# Reading a nanobody interface on a Brevundimonas DUF2188 protein

The nanobody covered a face of β-strands on its target, a DUF2188 domain-containing protein from Brevundimonas. Leucine, valine and methionine side chains lay along these strands, bordered by acidic loops and the N-terminus.

Target sequence: MEKITVAVLRTQGGWRVMKDDRQIGEYDFRVDAEDAGLKLTRHNHLSGRDVELLVQTDGSHDVTPLRGWETVH

Starting nanobody: QLQLVESGGGLVQAGGSMRLSCAASGTISNYFVGWHRQAPGKQRELVAKIIGNYTSYDDSVKGRFTISRDNTKNTVYLQMNSLKVEDTAVYYCAAVDLNDPDNTYWGQGTQVTVSS

The predicted pose of the binder on its target:
């Protein structure tokens, strides 16, 4: 079973949420992109899918898992 | 426009190992890169992916396959160990620019055949 990867990424003009290789949305502010990413991740998890939420670290295109997404409202 | 060329496929006996390469025509550090495979009569499936420093695998290959990226060579690898007959497929690399995700770039594919 393939794990779903939801990534919150910084762009030139804002933020982008990706589900694997597909763009889900673009956002002006980080908080909106993180909220969309959290909601998407929780939805897939509650639907029985294996899923990971990743956020971009500053200054590189490296990503790190965001912990605690199961309990954020 | 990014071009991808797979290499390293061929015939191998079950239990053997093989390394696939996906050579890119340009910088791929900011790309989502995935290895897909398509066996005869089946749908193409993603088996491994790499995003920055994060890697993930389909359950069918976890523990046997390893994806890696060498940004200085613009190349992504798939190390395949403990190969099984059911791993027989054409393997494709695919890449999406995370800064411009409208297009997916595909390689031509490389055949992997695992004989018992």
């Amino acid at each position: 079973m393939e794990k779903i990867t939801v990534a919150v990424l910084r762009t030139q003009g804002g933020w982008r949420v990706m589900k694997d290789d597909r763009q889900i949305g673009e956002y002006d502010f980080r908080v909106d992109a993180e909220d969309a990413g959290l909601k998407l991740t929780r939805h897939n998890h509650l639907s029985g899918r294996d899923v990971e939420l990743l956020v971009q670290t500053d200054g590189s295109h490296d990503v790190t898992p965001l912990r605690g997404w199961e309990t954020v409202h | 426009q990014l071009q991808l060329v797979e290499s390293g496929g061929g015939l191998v006996q079950a239990g053997g190992s093989m390394r696939l390469s996906c050579a890119a025509s340009g910088t791929i550090s900011n790309y989502f890169v995935g290895w897909h495979r398509q066996a005869p009569g089946k749908q193409r499936e993603l088996v491994a992916k790499i995003i920055g420093n994060y890697t993930s695998y389909d359950d069918s290959v976890k523990g046997r396959f390893t994806i890696s990226r060498d940004n200085t060579k613009n190349t992504v690898y798939l190390q395949m160990n403990s190969l099984k007959v059911e791993d027989t497929a054409v393997y494709y690399c695919a890449a999406v620019d995370l800064n411009d995700p409208d297009n997916t770039y595909w390689g031509q594919g490389t055949q992997v055949t695992v004989s018992s």

Every structure and binding outcome described here came from computational prediction rather than measurement. Residues are numbered sequentially along each chain, not by an antibody scheme.

## The acidic turn and its neighboring strands

Against the starting nanobody, F32Y in CDR1 likely lost on predicted binding. Phenylalanine and tyrosine both rested against the target's acidic turn, D20 and D21. The added hydroxyl gained no hydrogen bond, but the contacts did not otherwise explain the loss.

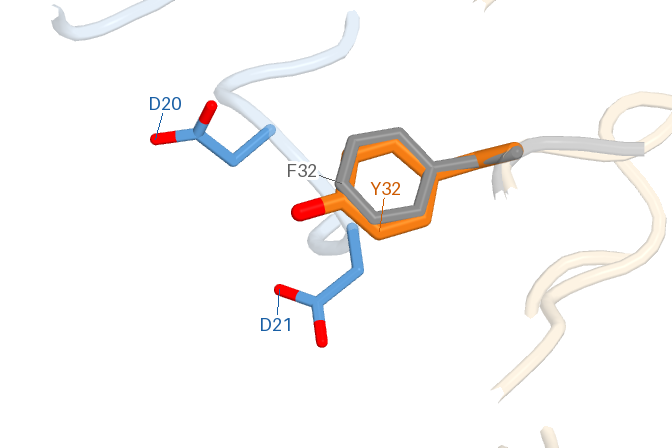
F32Y beside target D20 and D21, with the old side chain in gray, the new one in orange and target residues in blue. In every panel, a dashed line is a polar contact in that particular model; some don't hold up in repeat predictions, and the text doesn't count them.

The design with G52A and S56I, both in CDR2, looked like a large step backward in the predictions. G52 had only grazed target H61 and D62, and S56 had grazed target K3. The new design could not be placed reliably on the target, so neither change could be singled out.

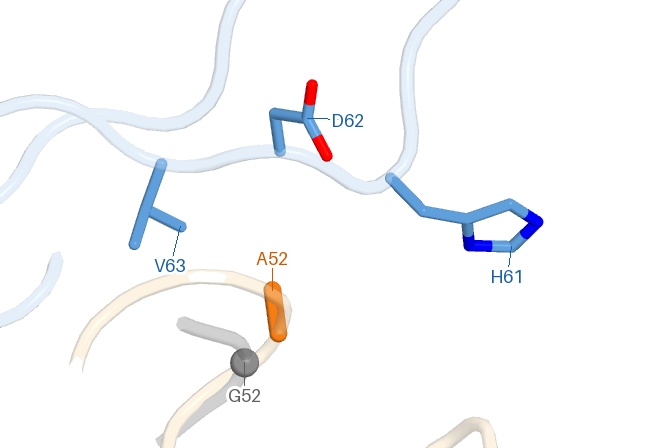
G52A near target H61, D62 and V63.

Following F32V in CDR1 and L98Y in CDR3, the nanobody was predicted to bind far more weakly. The small valine gave up the ring's packing against target D20 and D21. Y98 kept leucine's contacts with target L9, M18 and R16 and added hydrogen bonds to target Q56 and H61. New hydrogen bonds were thus no guarantee of a better design.

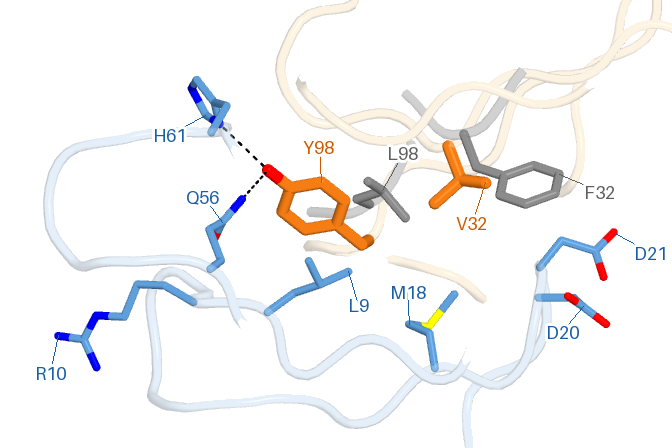
L98Y and F32V among target L9, M18, D20, D21, Q56 and H61.

Comparing K49T in CDR2 plus L98Y with the starting nanobody, still the best design so far, gave a large predicted advantage to the original. K49 had formed a salt bridge with target D20 and hydrogen bonds to target T5 and the K3 backbone. Threonine is neutral and probably too short for that role, although this design had no dependable pose and L98Y may have shared the blame.

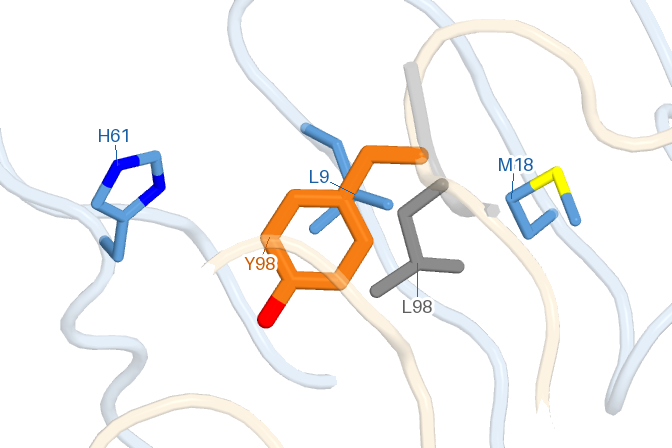
L98Y with target L9, M18 and H61.

Against the starting nanobody, V96T with T104R, both in CDR3, likely won on predicted binding. Threonine, similar to valine in shape, kept the packing against target D21 and added a hydrogen bond to it. T104 had scarcely reached D21, whereas arginine formed a salt bridge there and lay against target R22 despite their like charges. Both changes plausibly suited the aspartate, and they were carried forward together.

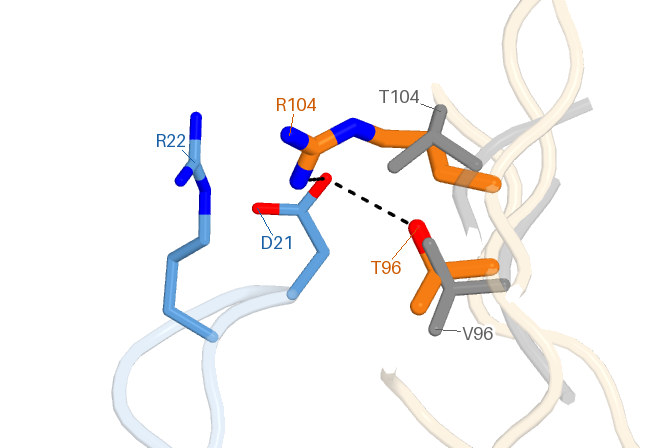
T104R and V96T beside target D21 and R22.

## CDR2 and the tip of CDR3

Pairing I51Y in CDR2 with N99R in CDR3 looked like a major setback for modelled binding. I51 had made only glancing contacts, and tyrosine reached farther to press on target T5, A7 and L9. However, N99 had hydrogen-bonded to target H61, while arginine merely brushed target R16. Either the lost bond or the bulkier ring could have been responsible.

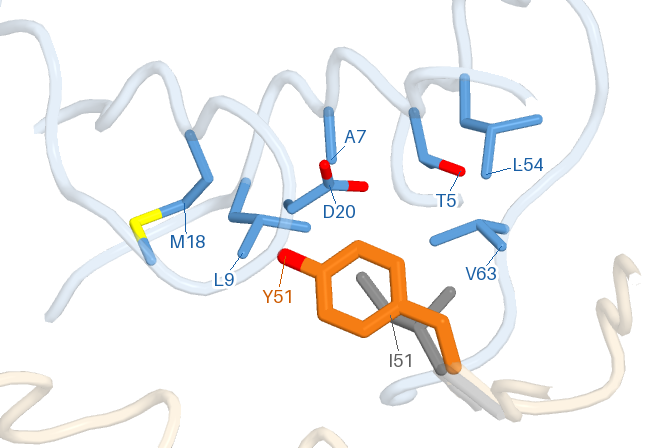
I51Y among target T5, A7, L9, L54 and V63.

With K49N and S56I in CDR2, the nanobody was expected to bind much more weakly, and no trustworthy pose emerged. The changes removed the lysine that paired with target D20 and the serine hydroxyl that, in the best design so far, bonded to target E2. Both losses may have mattered on so acidic an edge.

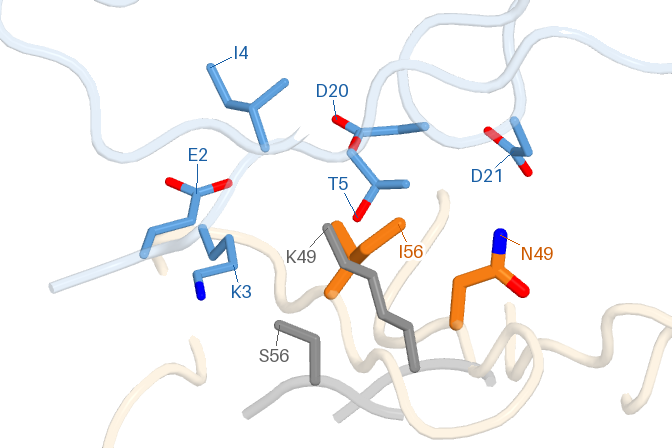
K49N and S56I near target E2, K3, T5 and D20.

Between the best design so far and one carrying D58R in CDR2 and P101D in CDR3, the predicted advantage stayed with the former. R58 gained a salt bridge to target E2 but lost aspartate's hydrogen bonds to the backbone of target M1 and E2. D101 gained a salt bridge to target R22 but lost proline's packing against target R16 and M18. Matching charges apparently did not repay what was given up.

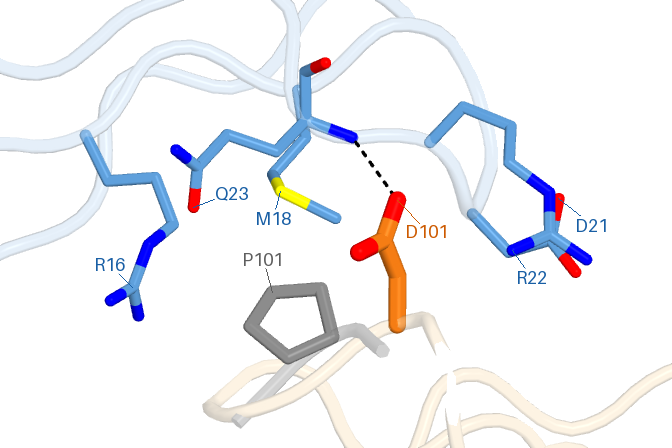
P101D with target R16, M18, R22 and Q23.

## Where CDR1 and CDR3 meet the target

Against the best design so far, N30D in CDR1 with Y57M in CDR2 likely came out ahead on computed binding. Aspartate hydrogen-bonded to target H61 and leaned on it just as asparagine had, while methionine, like tyrosine, hardly met target E2. Elsewhere, binder K49 regained a hydrogen bond to target T5. The changed residues' own contacts did not explain the gain, but both changes were kept.

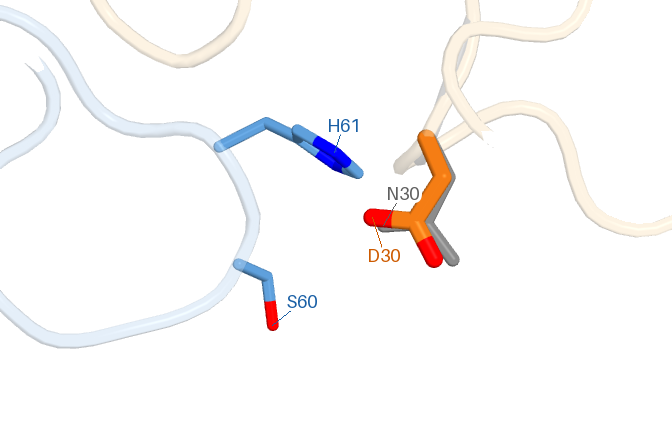
N30D beside target S60 and H61.

Frankly, F32R in CDR1 with L98V in CDR3 looked like a long step backward in the predictions. F32 had covered target D20 and D21, and L98 had nestled against target L9 and H61. Arginine might seem a natural partner for the aspartates, yet this design found no convincing placement. Lost packing at either site was a possible cause.

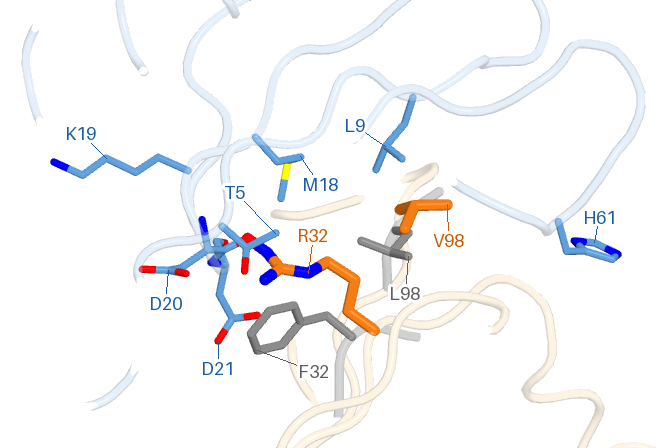
F32R and L98V with target L9, D20, D21 and H61.

Following L98G alone, predicted binding was far weaker and the pose became uncertain. Glycine removed the side chain that had met target L9 and H61. It may also have loosened CDR3 where its backbone had bonded to target R16. As a single change, it tied the loss directly to this position.

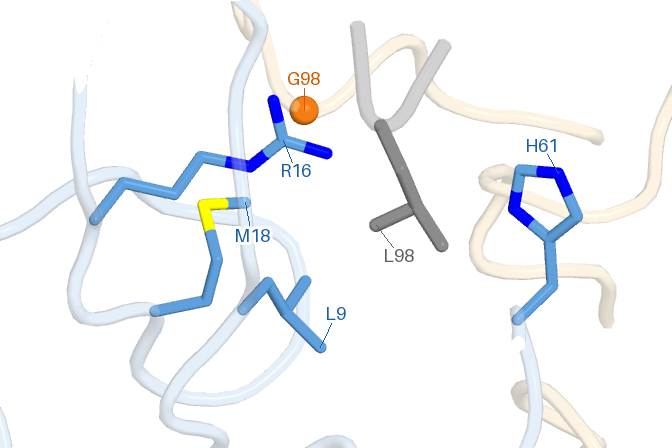
L98G near target L9, R16, M18 and H61.

Setting D100Y and R104H, both in CDR3, against the best design so far produced a predicted tie. D100 had only skimmed target R16, and tyrosine found no lasting partner. H104 touched target D21 without arginine's salt bridge, but also avoided the like charge of target R22, so the effects may have cancelled. Neither change was kept.

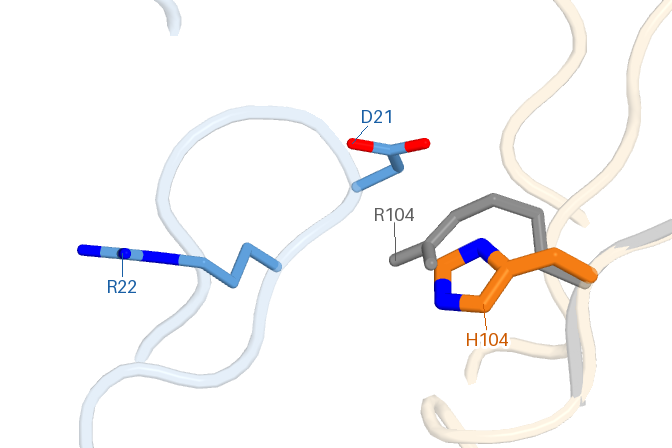
R104H beside target D21 and R22.

## The CDR2 turn and the target's sheet

Against the best design so far, Y54I in CDR2 likely lost heavily on predicted binding. Tyrosine had spanned target T5, E52, L54 and V63, whereas isoleucine reached only L54 and V63. The neighboring binder residue N53 also lost its hold on target D62. The broad ring seemed to bridge strands in a way that a compact side chain could not.

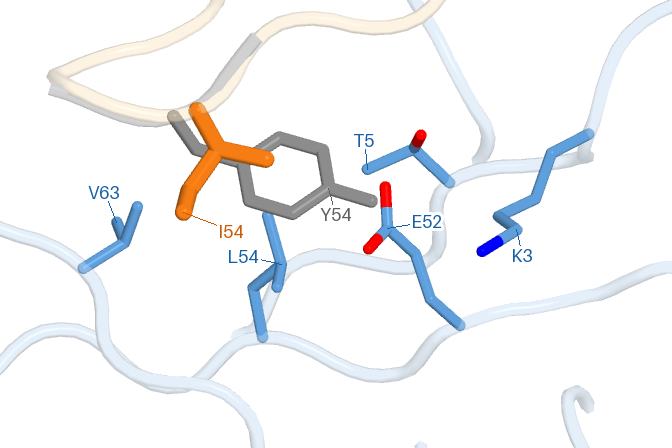
Y54I among target T5, E52, L54 and V63.

The G52R design, also changed in CDR2, looked like an improvement in modelled binding. Where glycine had offered almost nothing, arginine hydrogen-bonded to target Q56 and H61, including the H61 backbone, and lay along target H61 and V63. Its long stem and polar tip apparently outweighed the contacts that binder D30, K49 and N53 lost. G52R was carried forward, showing that this position did not require glycine.

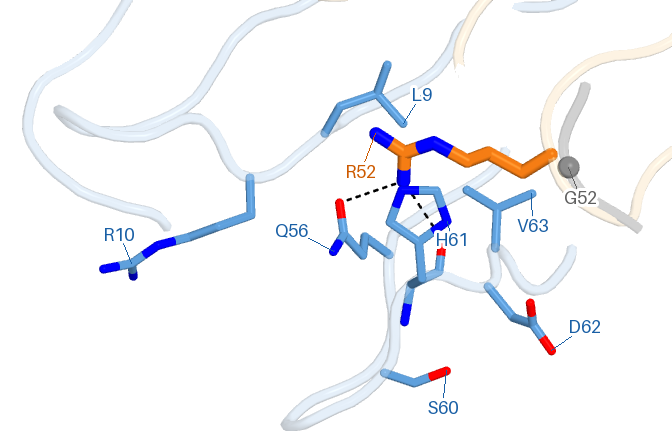
G52R with target Q56, H61, D62 and V63.

After the CDR1 reversion D30N together with Y54T, the nanobody was predicted to bind far less strongly. N30 settled against target H61, which D30 by then only grazed. T54 kept contact with target L54 but lost target T5 and E52. The resemblance to Y54I suggested that the missing ring was the main cost.

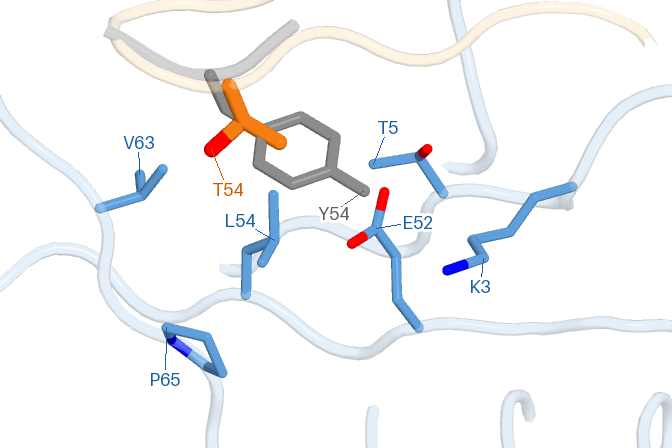
Y54T near target T5, E52, L54 and V63.

Weighing Y54L plus L98W against the best design so far left the new design at a large predicted disadvantage. Leucine at binder position 54 likewise lost target T5 and E52. In CDR3, tryptophan kept the contacts with target L9 and R16 and extended to target A7, M18 and the D20 backbone. Meanwhile, binder R52 lost its bond to target Q56 and binder N53 left target D62 and V63, so the wider CDR3 contact apparently could not offset a disturbed CDR2.

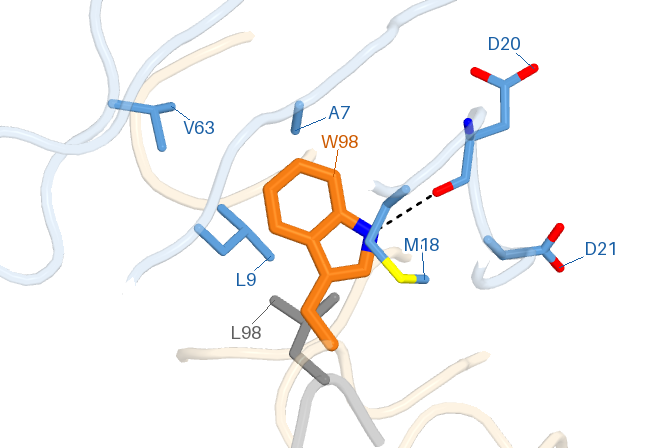
L98W among target A7, L9, M18 and D20.

Against the best design so far, I51T in CDR2 with L98R in CDR3 likely lost by a wide margin on predicted binding. I51 had sat loosely near target A7, L9, L54 and V63, and L98 had rested on target L9. Both replacements brought polar groups toward a hydrophobic patch, a plausible mismatch, though no reliable pose was available to confirm it.

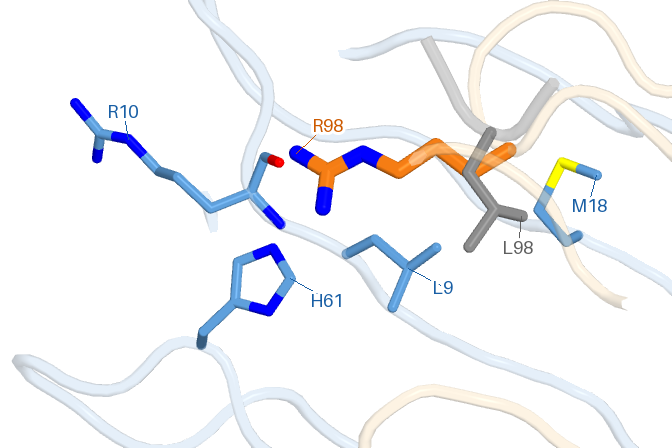
L98R, laid onto the earlier design's pose, with target L9, R10, M18 and H61.

## The whole interface

The best design overall carried N30D, G52R, Y57M, V96T and T104R. It was predicted to bind far better than the starting nanobody, with a confidently modelled interface.

Final nanobody: QLQLVESGGGLVQAGGSMRLSCAASGTISDYFVGWHRQAPGKQRELVAKIIRNYTSMDDSVKGRFTISRDNTKNTVYLQMNSLKVEDTAVYYCAATDLNDPDNRYWGQGTQVTVSS

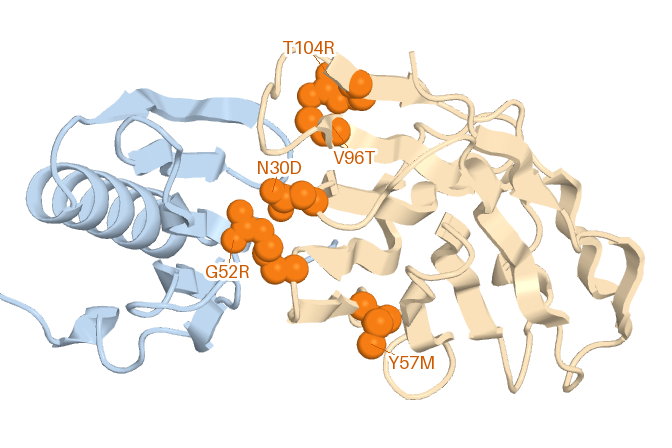
The final complex, with the target in pale blue, the nanobody in pale orange and side chains that differ from the start as orange spheres.

On the target's strands, the predictions favored tyrosine at binder position 54, spanning target T5, E52 and L54, and leucine at binder position 98, against target L9. Every design that replaced either fared far worse, and single changes implicated both. Nearby, they favored arginine at binder position 52 to reach target Q56 and H61.

Along the acidic edge, the favored binder kept F32 against target D20 and D21, K49 paired with target D20, and S56 and D58 bonded to the target's N-terminal residues. Among these, only F32 was tested alone. Binder T96 and R104 helped as a pair by offering polar partners to target D21, although the tie involving H104 suggested that the salt bridge was negotiable. Binder D30 and M57 also helped together, for unclear reasons.

The predictions argued against shrinking the side chains that covered the sheet, bringing charge onto its hydrophobic patch, or trading established packing and backbone hydrogen bonds for new salt bridges.